Reshaping a nanobody against a Uma2 family endonuclease

The target is a Uma2 family endonuclease from a Gemmatimonadaceae bacterium, possibly a single domain of it: MAMPAPTTWTRDHVLDLMEHSPTHWPRYELVDGELLVTPAPRLAHQHAHSVLLGLIIGYVNAHRIGLAMSAPGDISLDGKSLLQPDIFVVPWISGRRPRDWEDVKSLLLVVEVLSPSTRQLDRGLRKRFYQRHGVPEFWTVDLDSQIVERSRPVDRSPEVVRDEILWQPEASIPALRIDLRALFLEVLGPDSPDSAQ

The starting binder is a 122-residue nanobody: QVQLVESGGGLVQAGASLRLSCAASGSISTYRNPIMGWYRQAPGKQRELVAAIISRSGSTNYADSVKGRFTISRDRAKNMVYLQMNSLKPEDTAVYYCNFLLWNEFLVGDSWGQGTQVTVSS

Computed backbone of the complex, before any changes:
Amino acid sequence: MAMPAPTTWTRDHVLDLMEHSPTHWPRYELVDGELLVTPAPRLAHQHAHSVLLGLIIGYVNAHRIGLAMSAPGDISLDGKSLLQPDIFVVPWISGRRPRDWEDVKSLLLVVEVLSPSTRQLDRGLRKRFYQRHGVPEFWTVDLDSQIVERSRPVDRSPEVVRDEILWQPEASIPALRIDLRALFLEVLGPDSPDSAQ
Amino acid sequence: QVQLVESGGGLVQAGASLRLSCAASGSISTYRNPIMGWYRQAPGKQRELVAAIISRSGSTNYADSVKGRFTISRDRAKNMVYLQMNSLKPEDTAVYYCNFLLWNEFLVGDSWGQGTQVTVSS
Repeated sequence: MAMPAPTTWTRDHVLDLMEHSPTHWPRYELVDGELLVTPAPRLAHQHAHSVLLGLIIGYVNAHRIGLAMSAPGDISLDGKSLLQPDIFVVPWISGRRPRDWEDVKSLLLVVEVLSPSTRQLDRGLRKRFYQRHGVPEFWTVDLDSQIVERSRPVDRSPEVVRDEILWQPEASIPALRIDLRALFLEVLGPDSPDSAQ
Repeated sequence: QVQLVESGGGLVQAGASLRLSCAASGSISTYRNPIMGWYRQAPGKQRELVAAIISRSGSTNYADSVKGRFTISRDRAKNMVYLQMNSLKPEDTAVYYCNFLLWNEFLVGDSWGQGTQVTVSS
């Protein structure tokens, strides 16, 4: 059994860590009283993040779905937590953007790009948090395994996707199709495990 | 790589005091603002936070069950963390583990000690 300490950190503790940080890294998050610390990304992580963000921004704007953004952002959803998702989509409120972070009450999509140095304990915490708060799509992109794990609020376990993932937040518009093999080839190069050569 | 060694545990009567020490060694200088802390685990129970201190600011976090009785402190120059445990109760009986959560801009890691037994008889 993993030995996570039940830790009751507060927002004030996290703000203290952020205030004394000389850069934007490491990233600090607070989920259900647990402190999560994420180091700066490596080049491949940043590349995957940029490609995905561009695709999602393009789709969200073309169909007027909401705002696609990248961390930093003060995502709380429950008033007690502090999350900094890599990529997230905020719906418009009555056809308008929220005025500031305290008005962000829901998310349409969250994407996290994992790195090899990420602690394994926090994967379940974020997933459970987003599922509990009804985020329809939570994705983790695992560059080492070259998969995406997709979790929706009703899923008991993630759907593992290797070739392509479809996102359709509204039935009346075409889905966004993301070619995962092309993504992994671009950011990892031709000697990836699935290239055969 | 950081190694932690706890000391100061033992068998005491209810109401007594103990002081736990944790010495850190190894590549500590590669990390900037560790959170140093003490956790405990009684038989058949989950490991729980007792006290933690943010090294740079000195801000502390205590479990409700030990507030007012236990005090965490650190010596940054010697890479030591201490737990002064006063007014000990039988329910404080557990193995106490030192933990350093260590990071810099590019790396994050945990180090744990092997633990020191504290037994409080009624």

The site combines a helix bearing the target's His13, Asp16, Leu17 and His20, strands bearing Tyr28, Leu35 and Val37, and loops that include Trp9, Pro39, Ala40 and Arg119. The nanobody's CDR2 loop faces Trp9 and the helix, while CDR3 covers the strands and nearby loops. Numbering is sequential along each chain, not by an antibody scheme.

All structures and binding outcomes here are computed, and none comes from an assay. Each candidate is compared with the parent sequence, meaning the best design so far.

What does S57F+S59Y do in CDR2? It is predicted to impair binding severely. The binder's Ser57 hydrogen bonds to the target's Asp16, which Ser59 just grazes. The candidate cannot be placed reliably, but two rings may be too bulky here, and phenylalanine cannot supply that bond.

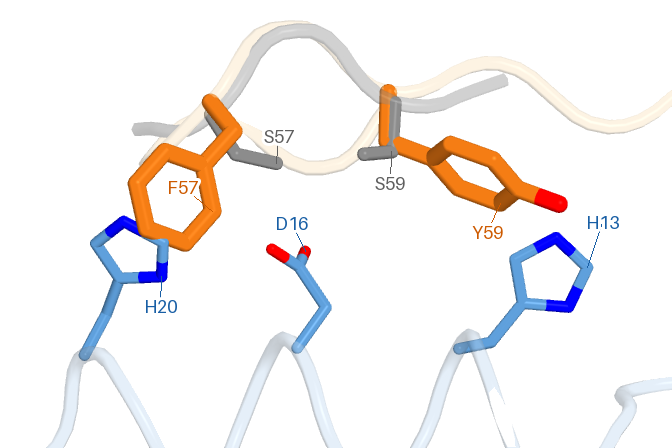
S57F+S59Y overlaid on the parent pose, with old side chains gray, new ones orange and the target's His13, Asp16 and His20 blue. Each close-up shows one of several predicted models, with close polar atoms joined by dashes; only those that persist from model to model count as bonds in the text.

How does N104S+V108T fare in CDR3? The pair is computed to be unfavorable. The binder's Asn104 only brushes the target's Pro26, whereas Val108 rests against the target's Val37 and Pro39. No dependable pose emerges, though threonine's hydroxyl may suit that nonpolar patch poorly.

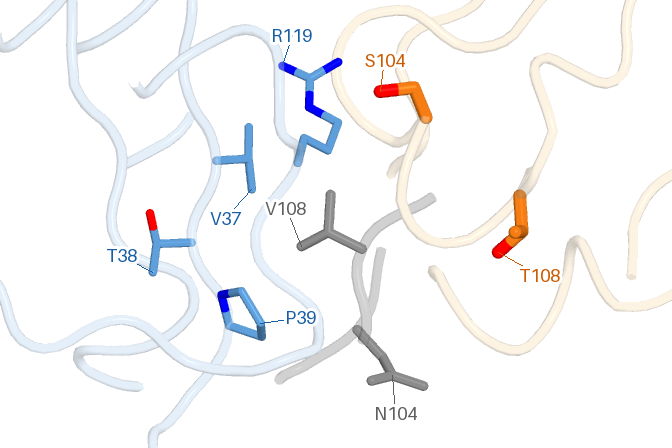
N104S+V108T overlaid on the parent pose near the target's Val37, Pro39 and Arg119.

What about I35F+S57Y? Binding is predicted to be heavily impaired. In the parent sequence, Ile35 of CDR1 leans on the target's Trp9 and Ser57 bonds to its Asp16. The new arrangement is uncertain, and either ring could crowd the site.

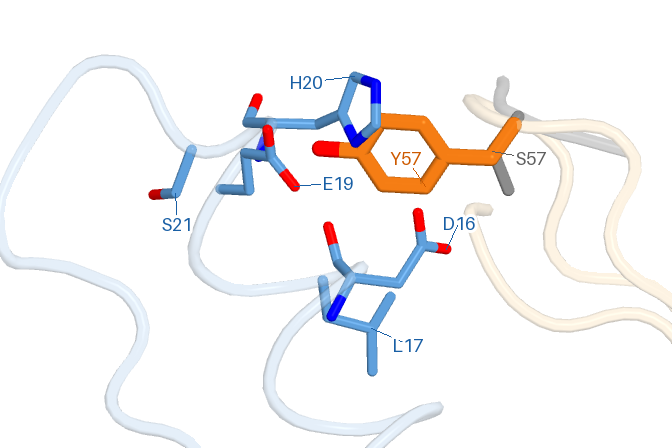
S57Y overlaid on the parent pose near the target's Asp16, Leu17 and His20.

Where does I54K+T60S lead? The result is computed to be strongly unfavorable, with no trustworthy pose. The binder's Ile54 nestles against the target's Trp9 and Leu17, probably a costly place for a charge. Thr60 bonds to the target's His13 through its backbone, which serine could in principle also do.

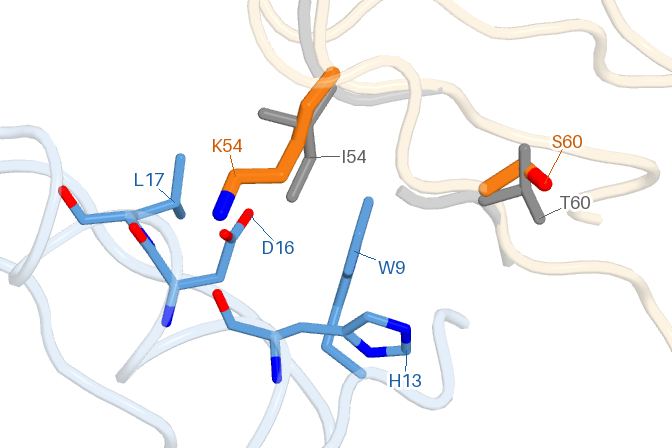
I54K+T60S overlaid on the parent pose near the target's Trp9, His13 and Leu17.

What happens with F106Y+L107E in CDR3? This candidate is predicted to improve binding greatly and becomes the parent sequence. Phe106 lay against the target's Ala40, and Tyr106 extends that contact to Pro41 and Arg42. Glu107, like the leucine before it, only skims the target's Pro39. The broader ring contact may explain the gain, though the glutamate could contribute. Elsewhere, the binder's Ile54 trades Trp9 for Asp16, its Leu101 meets Val37, and its Trp103 gains Trp25 while losing Leu17 and a hydrogen bond to Tyr28.

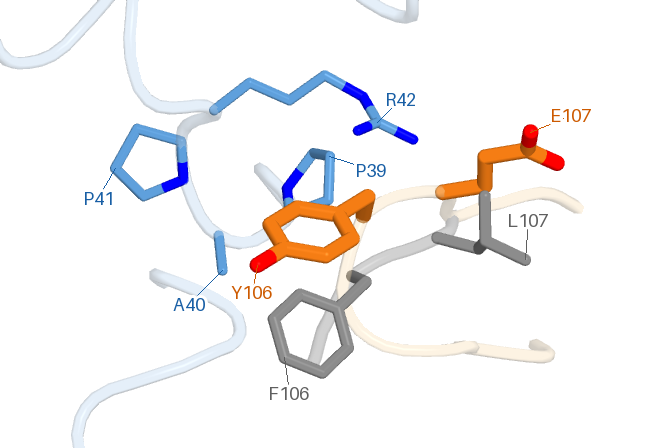
F106Y+L107E beside the target's Pro39, Ala40, Pro41 and Arg42.

And Y106A+E107F at the same positions? It is computed to be highly unfavorable. Ala106 gives up the target's Ala40, Pro41 and Arg42, and both new residues merely graze Pro39, so the ring at 107 apparently cannot replace the one at 106. The binder's Ile54 also slips off the target's His13 and Asp16.

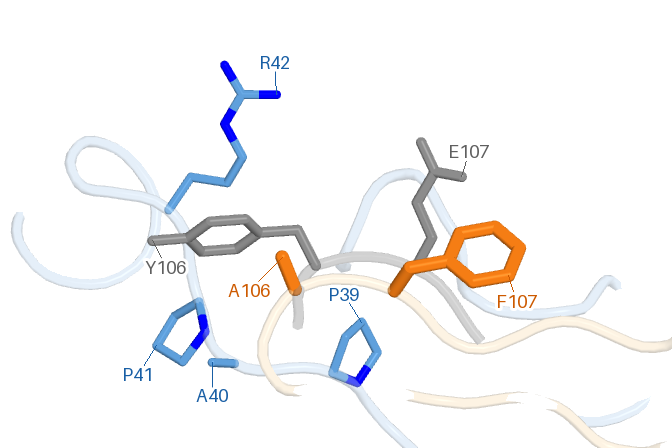
Y106A+E107F beside the target's Pro39, Ala40, Pro41 and Arg42.

What comes of Y106V+V108F? The change is predicted to impair binding sharply, and the pose is unresolved. Valine probably cannot span the target's Ala40 to Arg42 as Tyr106 does, while phenylalanine may overfill Val108's place against the target's Val37 and Pro39.

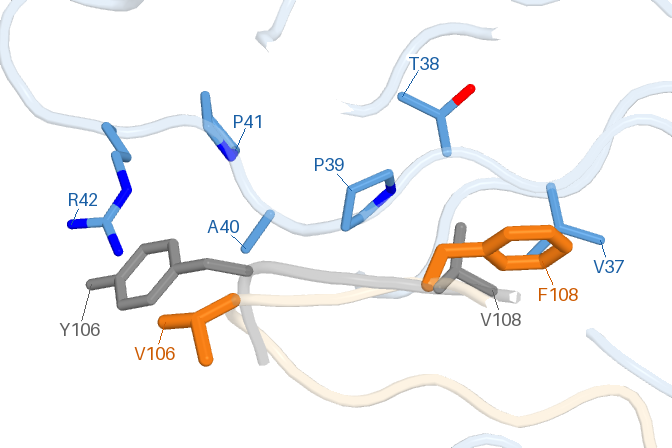
Y106V+V108F overlaid on the parent pose along the target's Val37 to Arg42.

How does I54W+Y106I compare? It is computed to be very unfavorable, again without a reliable placement. The binder's Ile54 fits against the target's His13, Asp16 and Leu17, where tryptophan may be too large. Isoleucine at 106 stays hydrophobic but lacks the flat ring that covered the target's loop.

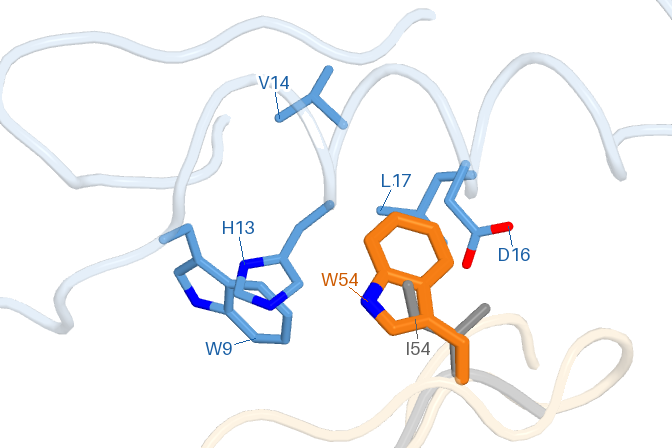
I54W overlaid on the parent pose near the target's Trp9, His13, Asp16 and Leu17.

What if the pair is I54V+Y106I? Predicted binding is again greatly impaired, and the pose remains uncertain. Valine shortens the side chain facing the target's helix. Since this candidate shares Y106I with the previous one, losing the ring could explain both, though neither isolates it.

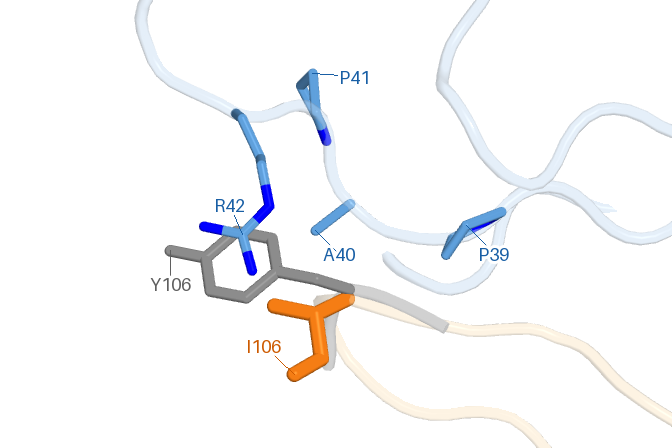
Y106I overlaid on the parent pose near the target's Ala40, Pro41 and Arg42.

What is the effect of R32D+R56G? Removing these arginines is computed to be strongly unfavorable. Arg32 in CDR1 only brushes the target's Pro22 and Thr23, but Arg56 lies against the target's His20 and hydrogen bonds to its backbone. Neither replacement keeps a stable contact, so losing the hold on His20 is a plausible cause. The binder's Trp103 regains its bond to the target's Tyr28, evidently without compensating.

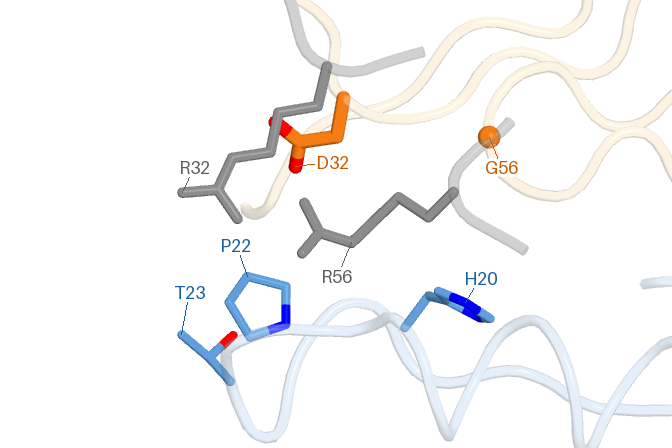
R32D+R56G beside the target's His20, Pro22 and Thr23.

How about P34M+Y106F? This candidate is predicted to impair binding, and its pose shifts. Pro34 in CDR1 lightly touches the target's Leu17 and Tyr28, while methionine finds no lasting partner. Phe106 keeps the target's Ala40 but loses Pro41 and Arg42. The missing hydroxyl may matter, but so may the proline's constraint on loop shape.

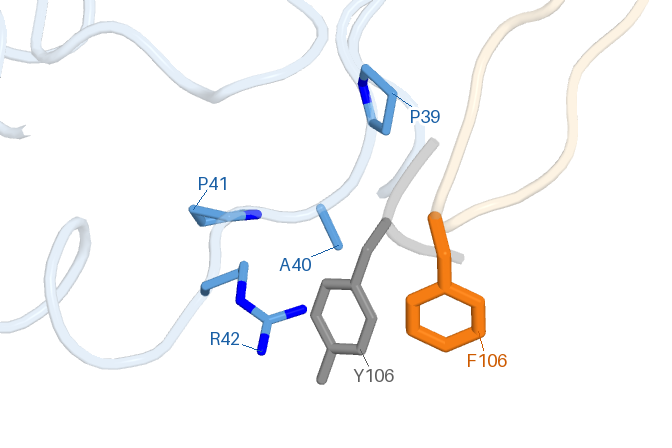
Y106F beside the target's Ala40, Pro41 and Arg42.

What does I54V+E107D bring? A large impairment of binding is predicted, with no credible pose. Each change removes just one carbon. The binder's Glu107 hardly meets the target's Pro39, so the contacts point more toward a looser fit of Val54 against the target's His13, Asp16 and Leu17, though that is an inference.

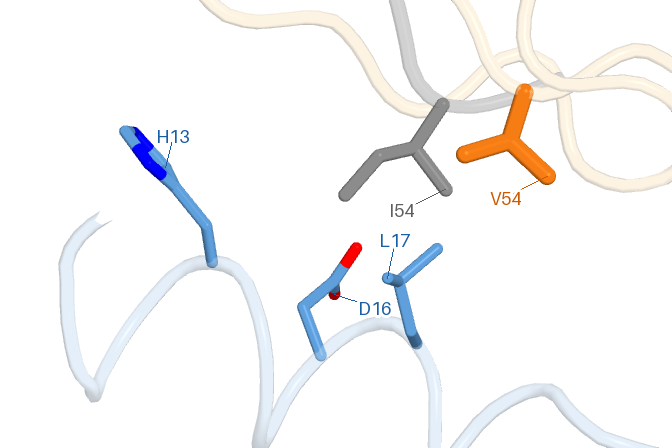
I54V beside the target's His13, Asp16 and Leu17.

What follows from I54V+V108A? The combination is computed to be very unfavorable, and its placement is unclear. It trims two hydrophobic binder residues, one facing the target's helix and the other its Val37 and Pro39. Either could leave a gap.

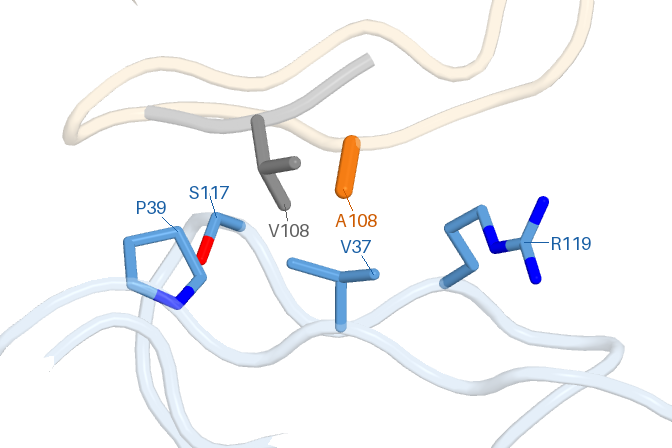
V108A beside the target's Val37, Pro39 and Arg119.

How does CDR2 respond to R56S+S57Y? Binding is predicted to be severely impaired, with no pose to rely on. In the parent sequence both residues touch the target's His20, and Ser57 also bonds to Asp16. Serine probably lacks arginine's reach at 56, while tyrosine may crowd the helix at 57.

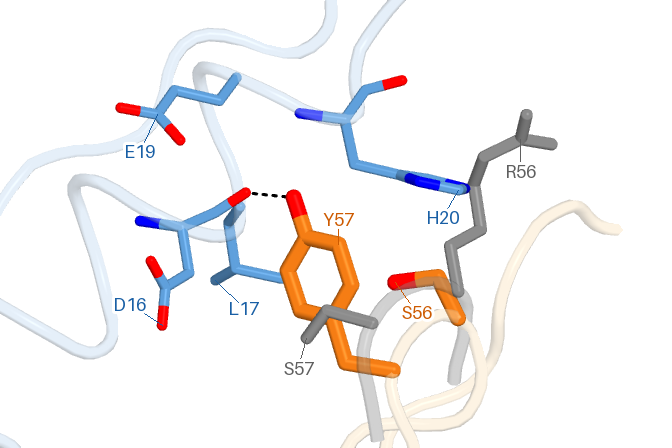
R56S+S57Y beside the target's Asp16, Leu17 and His20.

What does L101R+D110K do in CDR3? It is predicted to improve binding and is carried forward. Leu101 touched the target's Val37, whereas Arg101 lies along the target's Leu35 and hydrogen bonds to its backbone. Asp110 formed a salt bridge with the target's Arg119, but Lys110 puts a like charge there, which does not explain a gain. The pose shifts, and the binder's Trp103 leaves Trp25, settles against Tyr28 and Val37, and bonds to Tyr28 again. These new contacts may outweigh the repulsion, though the two changes are never separated.

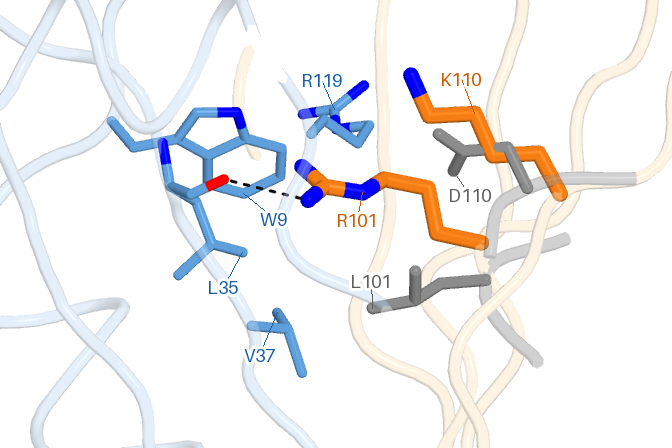
L101R+D110K beside the target's Trp9, Leu35, Val37 and Arg119.

The best design overall carries L101R+F106Y+L107E+D110K. It is predicted to improve binding greatly over the start, and its interface is modelled with confidence: QVQLVESGGGLVQAGASLRLSCAASGSISTYRNPIMGWYRQAPGKQRELVAAIISRSGSTNYADSVKGRFTISRDRAKNMVYLQMNSLKPEDTAVYYCNFRLWNEYEVGKSWGQGTQVTVSS

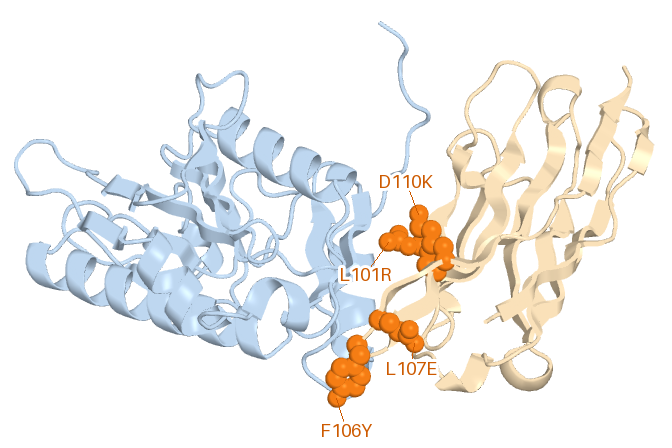
The final complex, with the target pale blue, the binder pale orange and the changed side chains as orange spheres.

What does this target want from a binder? At Trp9 and the helix, the predictions favor keeping the binder's Ile35, Ala52 and Asn61 against Trp9, and isoleucine at 54 against His13 and Leu17. They also favor a long Arg56 over His20, small serines at 57 and 59 bonding to Asp16, and Thr60's backbone bond to His13.

In CDR3, they favor arginine at 101 reaching the target's Leu35, Trp103 against its Pro26, Tyr28 and Val37, and a compact valine at 108 on its Val37 and Pro39. The binder's Glu105 holds the target's Thr23, Trp25 and the backbone of Ala40. Position 106 appears to want a ring, preferably tyrosine, although in the final pose its only firm contact is the target's Ala40. Glu107 and Lys110 accompany the predicted gains without a clear role of their own.

The predictions disfavor rings at 57, short replacements for Arg56, nonaromatic residues at 106, and changes of size or polarity at 54 and 108. Every candidate carries two changes, so these preferences are inferred from pairs.